User: What is the target, and where does the binder sit on it?

Reply: It is S-adenosylmethionine decarboxylase proenzyme from a Candidatus Aenigmatarchaeota archaeon. The site spans a helix (target residues 91 to 99), the following loop and strand, and part of a neighboring strand.

User: Here is the target sequence: MKRKPGTHILVEMYGCDEKKIDDIFFVKKVFRKAIKESGLKSLKSVFYKFNPQGITGVALLTSSHISIHTWPEYRVLFLDIFACDERKKAIKAMEVFLKEFQPKRYKKKILSRGYIYQR

The starting binder is this nanobody: QVQLVETGGGLVQAGGSLRLSCATSGFTISDNVVGWYRQAPGKERELVASIFFTGSTYYADSVKGRFTISRDNAKNTISLEMNSLKPDDTAVYYCNIVPDIDGGGGNWGQGTQVTVSS

Modelled complex:
């Protein structure tokens, strides 16, 4: 039987606190919390703070990734979570991001990706 | 279409309890972040409690330990159990989903009045 092992969660958050989404320490803290509470495992992460504002970050996980782009001037952020065979963990990670950033509005899309035969 | 109808409000003495209910239709509860809000006269509407996709919850500091949000996906209902009520809890209570960018879930219902007397 075939199955789709990849879960790809795309999130747009609107009306975020401008200061929180421009605070590289807060963003890193949210990443650590989301990874810990979801049960995903981190290998490496890279975060870059732009001048005058904005953050891009990526966490490389054992079979997945989390990436973020923040646009403080519009109070918006974009979040990607990709996880292989760990759908519940990916959804839990998304919950942590939503709780910590408290957007006024958000949009999410959850995609099932890939195509493999089970032996 | 999305519909949310609040019931269960009323007059209660301080220290008492009420259970609010939200009947929902037009969406899947577990696919959304759903919450209870309240608005007292002259104040902005505030989020009181929410329940997330996997069932984890959030509570405002003013109600933590006294209020419990729950959902029943099969019955399409969301509930707020309110204990140890205080006069400051007096407000119209609303349930709603967190709206997306296209405005889904941003329409408020009539709400249900909760009045706590001293």
């Amino acid at each position: 039987m075939k199955r789709k092992p990849g879960t790809h969660i795309l999130v747009e958050m609107y009306g975020c606190d401008e200061k929180k989404i421009d605070d590289i320490f807060f963003v890193k803290k949210v990443f650590r919390k989301a990874i810990k509470e979801s049960g995903l495992k981190s290998l490496k992460s890279v975060f870059y703070k732009f001048n005058p504002q904005g953050i891009t970050g990526v966490a490389l996980l054992t079979s997945s990734h989390i990436s973020i782009h923040t646009w403080p001037e519009y109070r918006v952020l974009f979040l990607d979570i990709f996880a292989c065979d760990e759908r519940k963990k990916a959804i839990k990670a998304m919950e942590v991001f939503l709780k910590e950033f408290q957007p006024k509005r958000y949009k999410k899309k959850i995609l099932s990706r890939g195509y493999i035969y089970q032996r | 279409q999305v519909q949310l109808v609040e019931t269960g409000g009323g007059l209660v003495q301080a220290g008492g309890s009420l259970r609010l209910s939200c009947a929902t239709s037009g969406f899947t509860i577990s696919d959304n972040v759903v919450g209870w809000y309240r608005q007292a006269p002259g104040k902005e509407r505030e989020l009181v409690a929410s329940i997330f996709f996997t069932g984890s919850t959030y509570y405002a500091d003013s109600v933590k330990g006294r209020f419990t949000i729950s959902r029943d996906n099969a019955k399409n209902t969301i509930s707020l159990e309110m204990n140890s009520l205080k006069p400051d809890d007096t407000a119209v209570y609303y349930c709603n989903i967190v709206p997306d960018i296209d405005g889904g879930g941003g329409n408020w219902g009539q709400g249900t009045q909760v009045t706590v007397s001293s």

How should I read the results?

Reply: All structures and outcomes are computed predictions, with no binding measured. Numbering is sequential along each chain, without an antibody scheme. Each round mutates the binder and is compared with the parent sequence, the best design so far.

User: What do F53V in CDR2 and V98G in CDR3 do?

Reply: The pair scores far below the parent sequence, and no reliable pose emerges. In the parent, F53 lies against target I91, M94, E95, L98 and K108, while V98 touches target Y106. Both mutations remove nonpolar bulk, so either could be responsible.

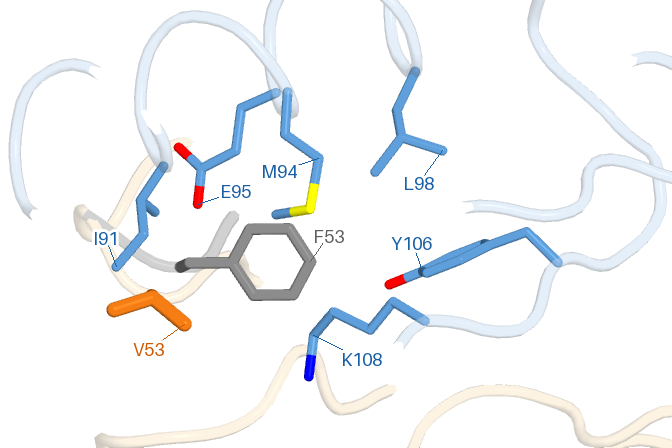
F53V near target I91, M94, L98 and K108, with the old side chain gray, the new one orange and target residues blue. Each close-up shows one of several predicted models, with close polar atoms joined by dashes; a bond that most other predictions lack is treated as absent in the text.

User: And P99S in CDR3?

Reply: Predicted binding is weaker, and the placement becomes uncertain. Proline rests against target R105 and shares a backbone hydrogen bond with target Y106. Its rigid ring may hold the loop in shape for that bond.

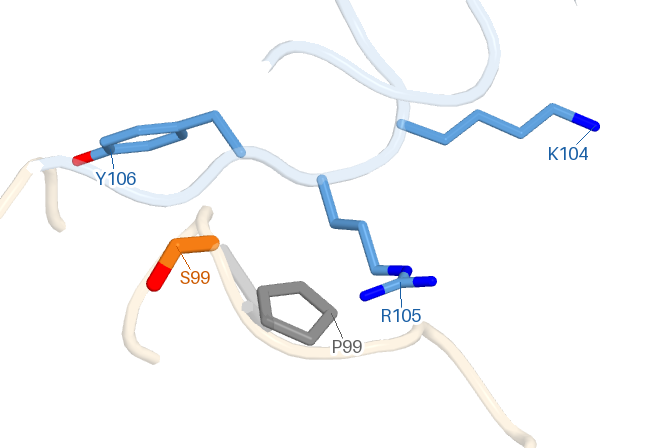
P99S beside target K104, R105 and Y106.

User: What about V98I?

Reply: It scores above the parent sequence and replaces it. Valine touches only target Y106, whereas isoleucine also reaches target R105. The extra carbon probably covers more of the strand's surface.

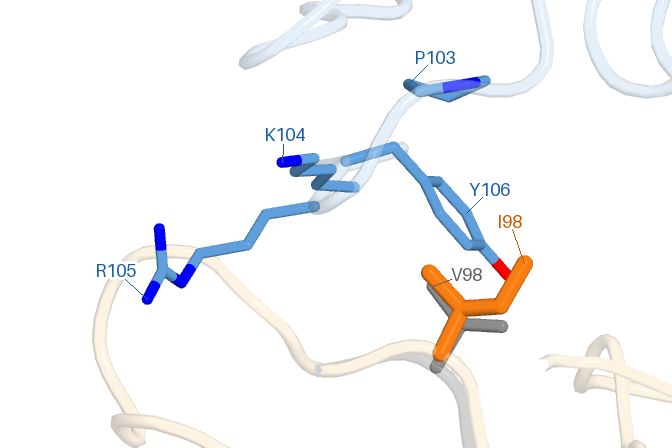
V98I beside target R105 and Y106.

User: How do S56K in CDR2 and D100Q in CDR3 fare?

Reply: This variant is far less likely to bind, by the model, and has no dependable pose. S56 hydrogen-bonds to target E95 in the parent, while D100 only grazes target R105 and Y106. Lysine may crowd the helix or be repelled by its lysines, but neither mutation is isolated.

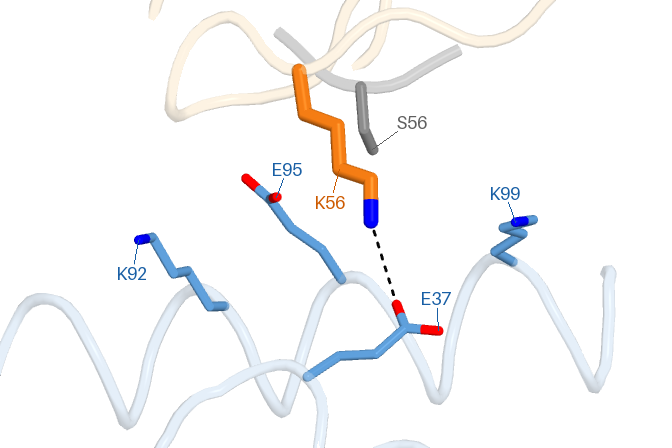
S56K near target K92, E95 and K99.

User: And V33R in CDR1 with I98V?

Reply: Predicted binding is much weaker, with no convincing placement. The parent's V33 and I98 both lean on target Y106. Valine at 98 allows a pose in the starting design, so suspicion falls mainly on the long, charged arginine at 33.

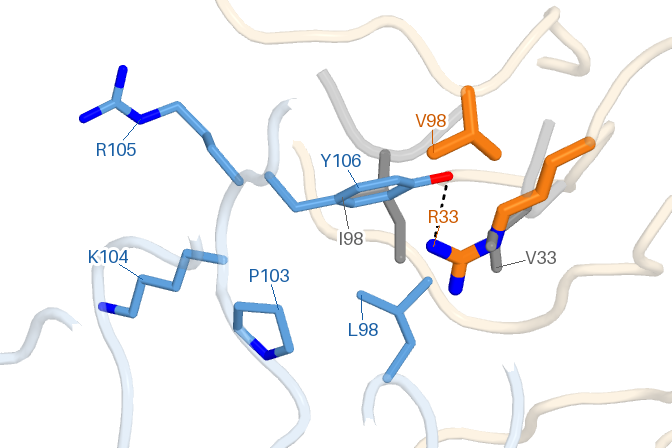
I98V and V33R around target L98, R105 and Y106.

User: What happens with F52Y in CDR2 and I98R?

Reply: The design is more likely to bind, by the model, and both mutations carry forward. Y52 keeps phenylalanine's contacts with target E95, L98 and K99 and adds a hydrogen bond to target Q102. R98 gives up target R105, which binder P99 now touches, but stays against target Y106 and hydrogen-bonds to the backbone of target P103. Either new bond could explain the gain.

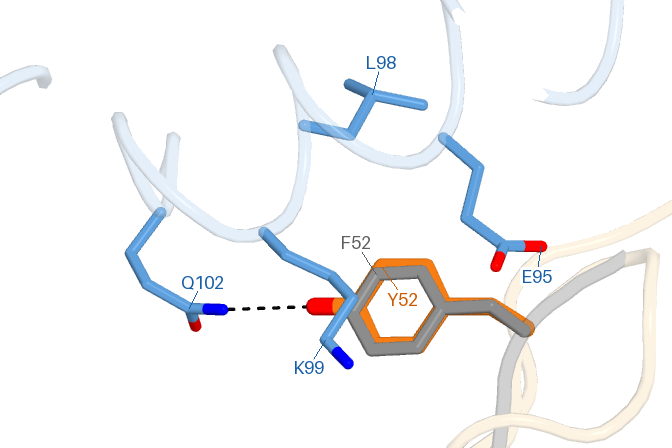
F52Y among target E95, L98, K99 and Q102.

User: What about S56G with I101A in CDR3?

Reply: Together they score above the parent sequence, and both are kept. Serine's hydrogen bonds to target E95 and K99 give way to a backbone bond from glycine to E95. A101 retains the contact with target Y14 and adds target K107. Binder F53 gains target Y106, while binder P99 loses target R105. Smaller residues may let the loops settle closer, though the credit cannot be divided.

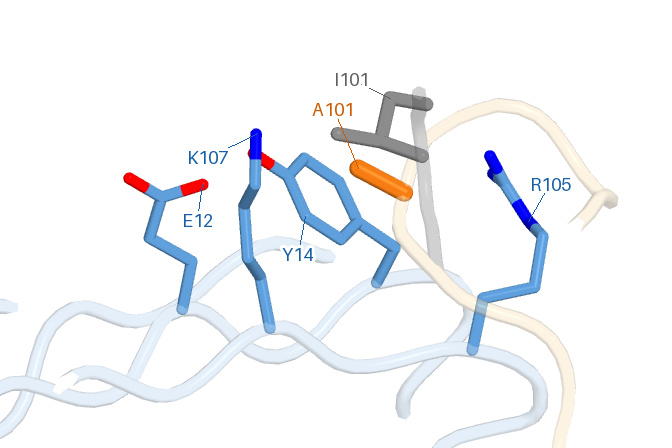
I101A near target Y14, R105 and K107.

User: And G56S with R98V?

Reply: Predicted binding is far weaker. S56 bonds to target K99 instead of E95. V98 still touches target Y106 but loses arginine's bond to target P103 and its contact with target K104. Binder D102 gains a salt bridge to target K107, which apparently cannot compensate.

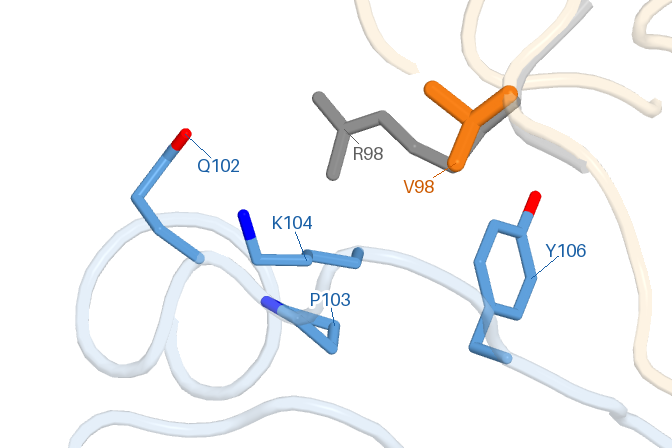
R98V near target P103, K104 and Y106.

User: How about G56S with R98G?

Reply: That scores far below the parent sequence too. Serine bonds to target E95 and K99, but G98 makes no lasting contact. Binder P99 regains target R105 yet loses its backbone bond to target Y106, and binder F53 also leaves Y106. The side chain at 98 may help seat its neighbors, although G56S could contribute.

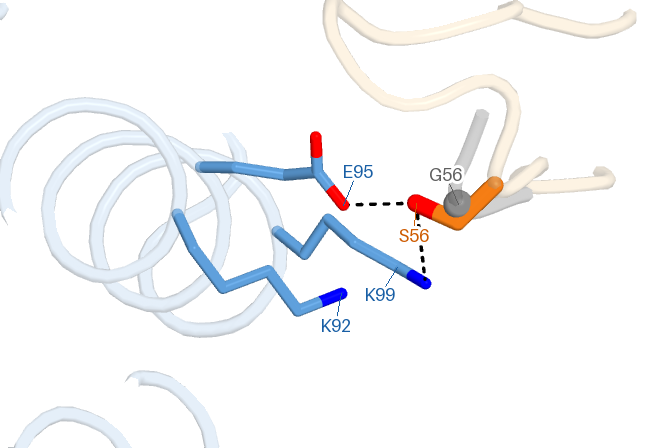
G56S beside target K92, E95 and K99.

User: What do R98D and G103N in CDR3 do?

Reply: The model makes binding far less likely and settles on no trustworthy pose. Aspartate is short and cannot donate arginine's hydrogen bond to the backbone of target P103. Binder G103 only brushes target R105, though replacing it could restrict the loop.

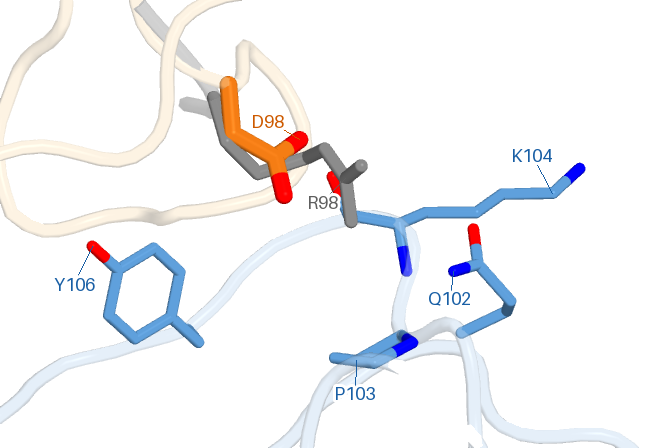
R98D, laid onto the parent's pose, near target P103, K104 and Y106.

User: And G56T with D100N?

Reply: Predicted binding is much weaker. T56 hydrogen-bonds to target K92 and E95, and N100 moves from grazing target Y106 to resting on it. However, binder F53 loses its backbone bond to target E95, binder T54 leaves target K92, and binder Y58 shifts from target Q102 to K99. Threonine's branch may displace CDR2, outweighing the new contacts.

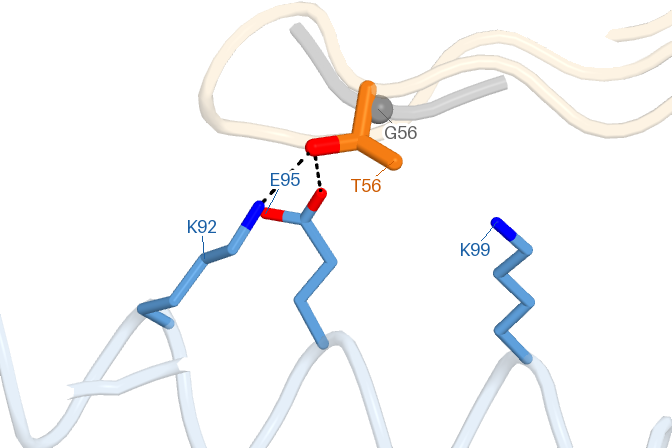
G56T beside target K92, E95 and K99.

User: What about T54Q in CDR2 and D102S in CDR3?

Reply: They score far below the parent sequence, leaving the pose unresolved. T54 fits against target I91, K92 and E95, bonding to E95 through both backbone and side chain. Glutamine is probably too long for that arrangement. D102 only skims target R105, but its removal may matter too.

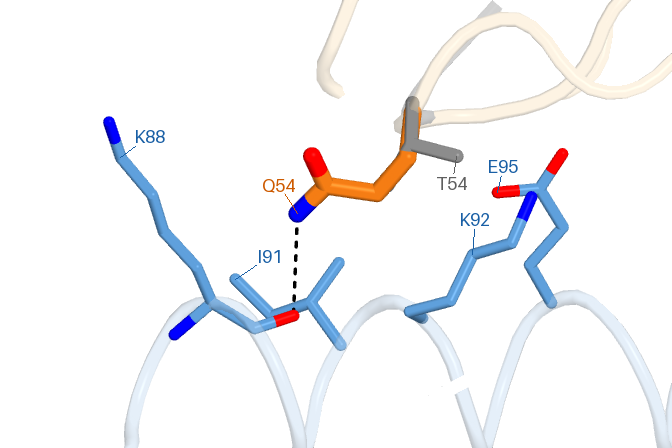
T54Q near target I91, K92 and E95.

User: And Y52F with Y58K, both in CDR2?

Reply: By the model, this design is much less likely to bind. F52 keeps the ring contacts but loses the hydrogen bond to target Q102. K58 touches Q102 as tyrosine does and also meets target K99, bringing like charges together. Either effect could hurt.

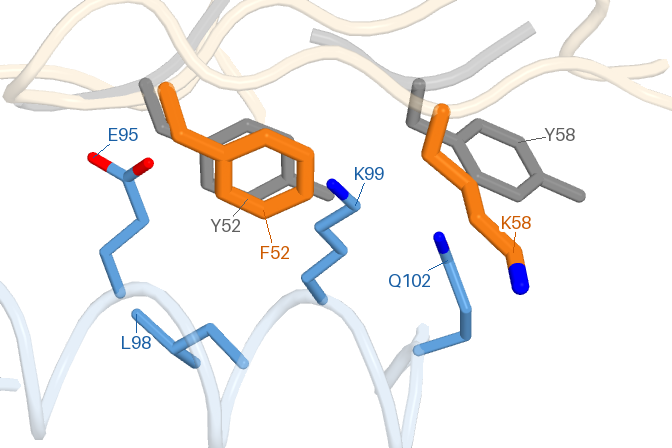
Y52F and Y58K near target L98, K99 and Q102.

User: What does V33R do alone?

Reply: Predicted binding is far weaker, again without a reliable pose. Here the mutation is isolated, so arginine is enough to cause the drop. Valine's place against target Y106 probably offers too little room, or too nonpolar a setting, for it.

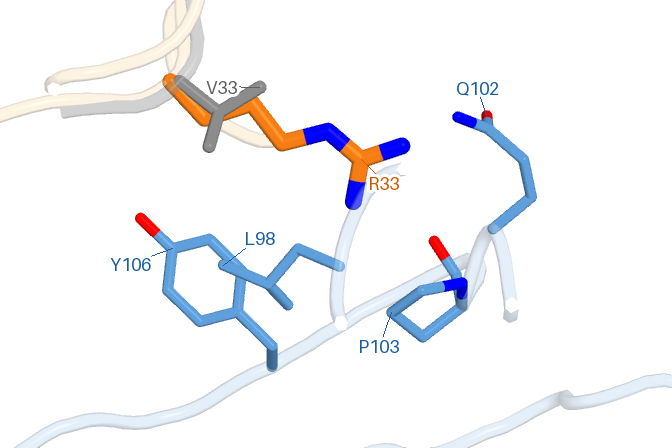
V33R, laid onto the parent's pose, near target L98, P103 and Y106.

User: And G55L in CDR2?

Reply: It scores far below the parent sequence. Both residues hardly reach target E95, so direct contacts explain little. Nearby, binder T54 stops resting on E95 and binder T57 loses a backbone bond to target K99. The CDR2 turn may need a backbone shape that favors glycine.

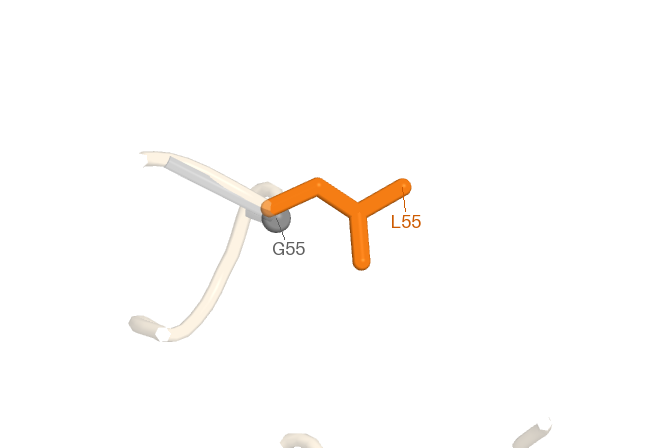
G55L, with no target residue close enough to be drawn.

User: How do F53Y and P99D fare?

Reply: Binding is far less likely, by the model. Y53 hydrogen-bonds to target Y106 but no longer lies against target E95, L98 or Y106. D99 touches Y106 and forms a salt bridge with target K108, at the cost of proline's backbone bond. Binder R98 also loses target Y106, and binder A101 loses target Y14. The new polar contacts seem a poor exchange for the parent's close fit.

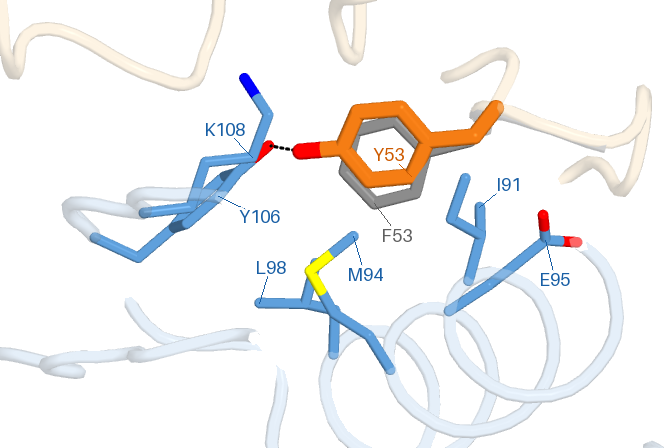
F53Y among target I91, M94, L98, Y106 and K108.

User: What about D100S with A101L?

Reply: Predicted binding is weaker. Position 100 remains marginal, with serine just brushing target Y106. L101 keeps target Y14 but loses target K107, which binder D102 now touches. Like isoleucine, leucine may be too bulky to sit as alanine does, but the serine's share is unknown.

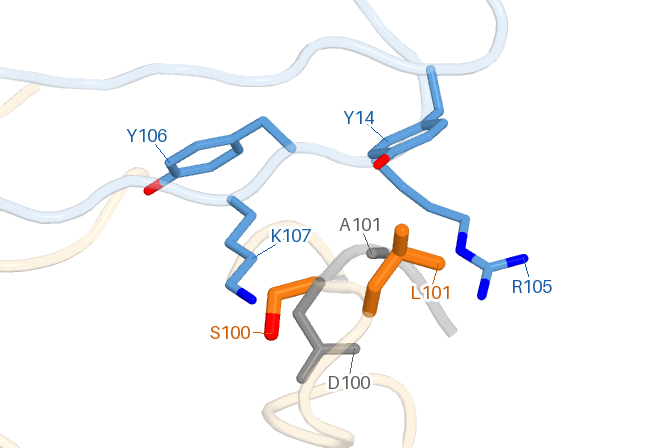
A101L and D100S near target Y14, Y106 and K107.

User: And V33I with Y58S?

Reply: This pair scores above the parent sequence and takes its place. I33 keeps valine's contact with target Y106 and extends to target L98, plausibly filling a nonpolar gap. S58 replaces tyrosine's ring contact with a hydrogen bond to target Q102. Either or both could help.

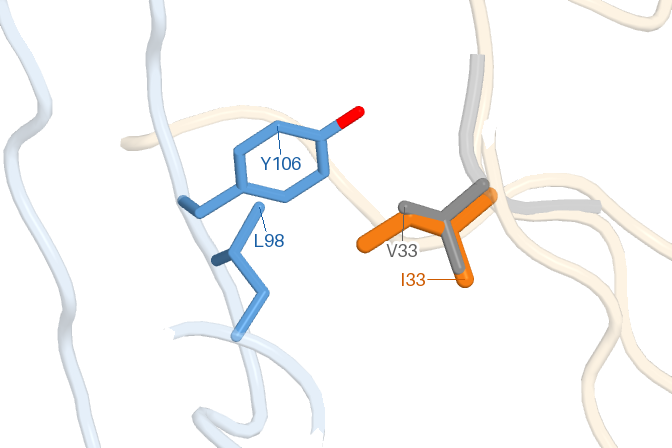
V33I beside target L98 and Y106.

User: What do N32H in CDR1 and G56R do?

Reply: Predicted binding is much weaker. Histidine, like asparagine, only grazes target Y106. R56 replaces glycine's backbone bond with salt bridges to target E37 and E95, but sits near the like charge of target K99. Binder T54 leaves target K92, binder S58 loses its bond to target Q102, and binder A101 loses a backbone bond to target R105. The arginine probably disturbs the fit, though it is not isolated.

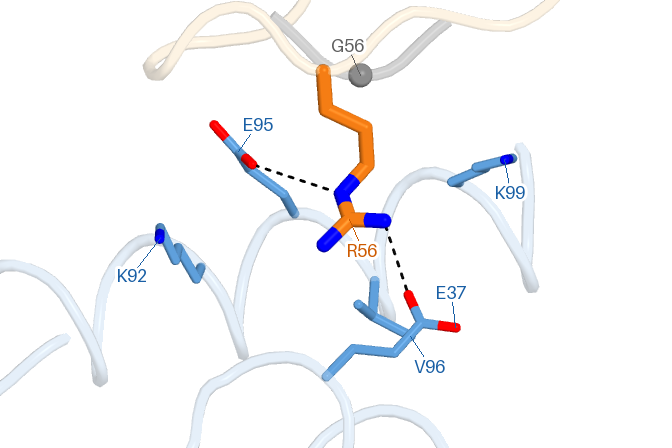
G56R among target E37, K92, E95 and K99.

User: Which design is best overall?

Reply: The one carrying V33I, F52Y, S56G, Y58S, V98R and I101A scores far above the start and has a confidently predicted interface.

Its sequence is: QVQLVETGGGLVQAGGSLRLSCATSGFTISDNIVGWYRQAPGKERELVASIYFTGGTSYADSVKGRFTISRDNAKNTISLEMNSLKPDDTAVYYCNIRPDADGGGGNWGQGTQVTVSS

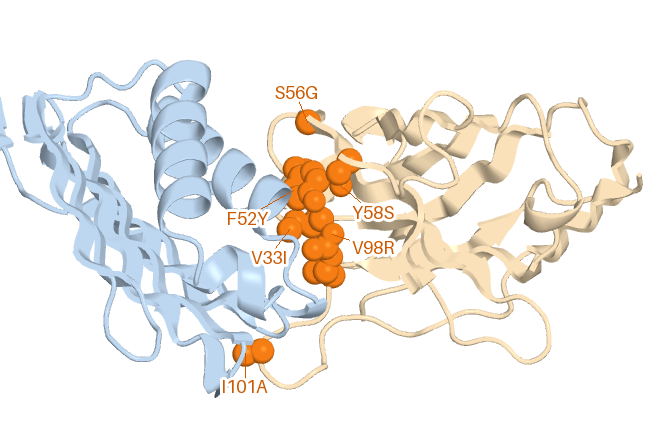
The final complex, with the target pale blue, the binder pale orange and side chains that differ from the start as orange spheres.

User: So what does this target want from a binder?

Reply: The predictions favor nonpolar cover over target I91, M94, L98 and Y106, edged by hydrogen bonds. Phenylalanine at binder position 53 spans that patch, with isoleucine at 33 beside it. In CDR2, they favor tyrosine at 52 and serine at 58 bonding to target Q102, threonine at 54 holding target E95, and glycines at 55 and 56.

In CDR3, they favor a long hydrogen-bond donor at 98, with arginine reaching the backbone of target P103, then proline at 99 bonding to the strand and a small alanine at 101 against target Y14 and K107. Many of these preferences rest on paired mutations and remain inferences.

The predictions argue against arginine at 33, bulk at 55 or 56, a short or acidic residue at 98, and replacing F53, T54 or P99. An added salt bridge is no guarantee here, since several lower-scoring variants gain one while losing other contacts.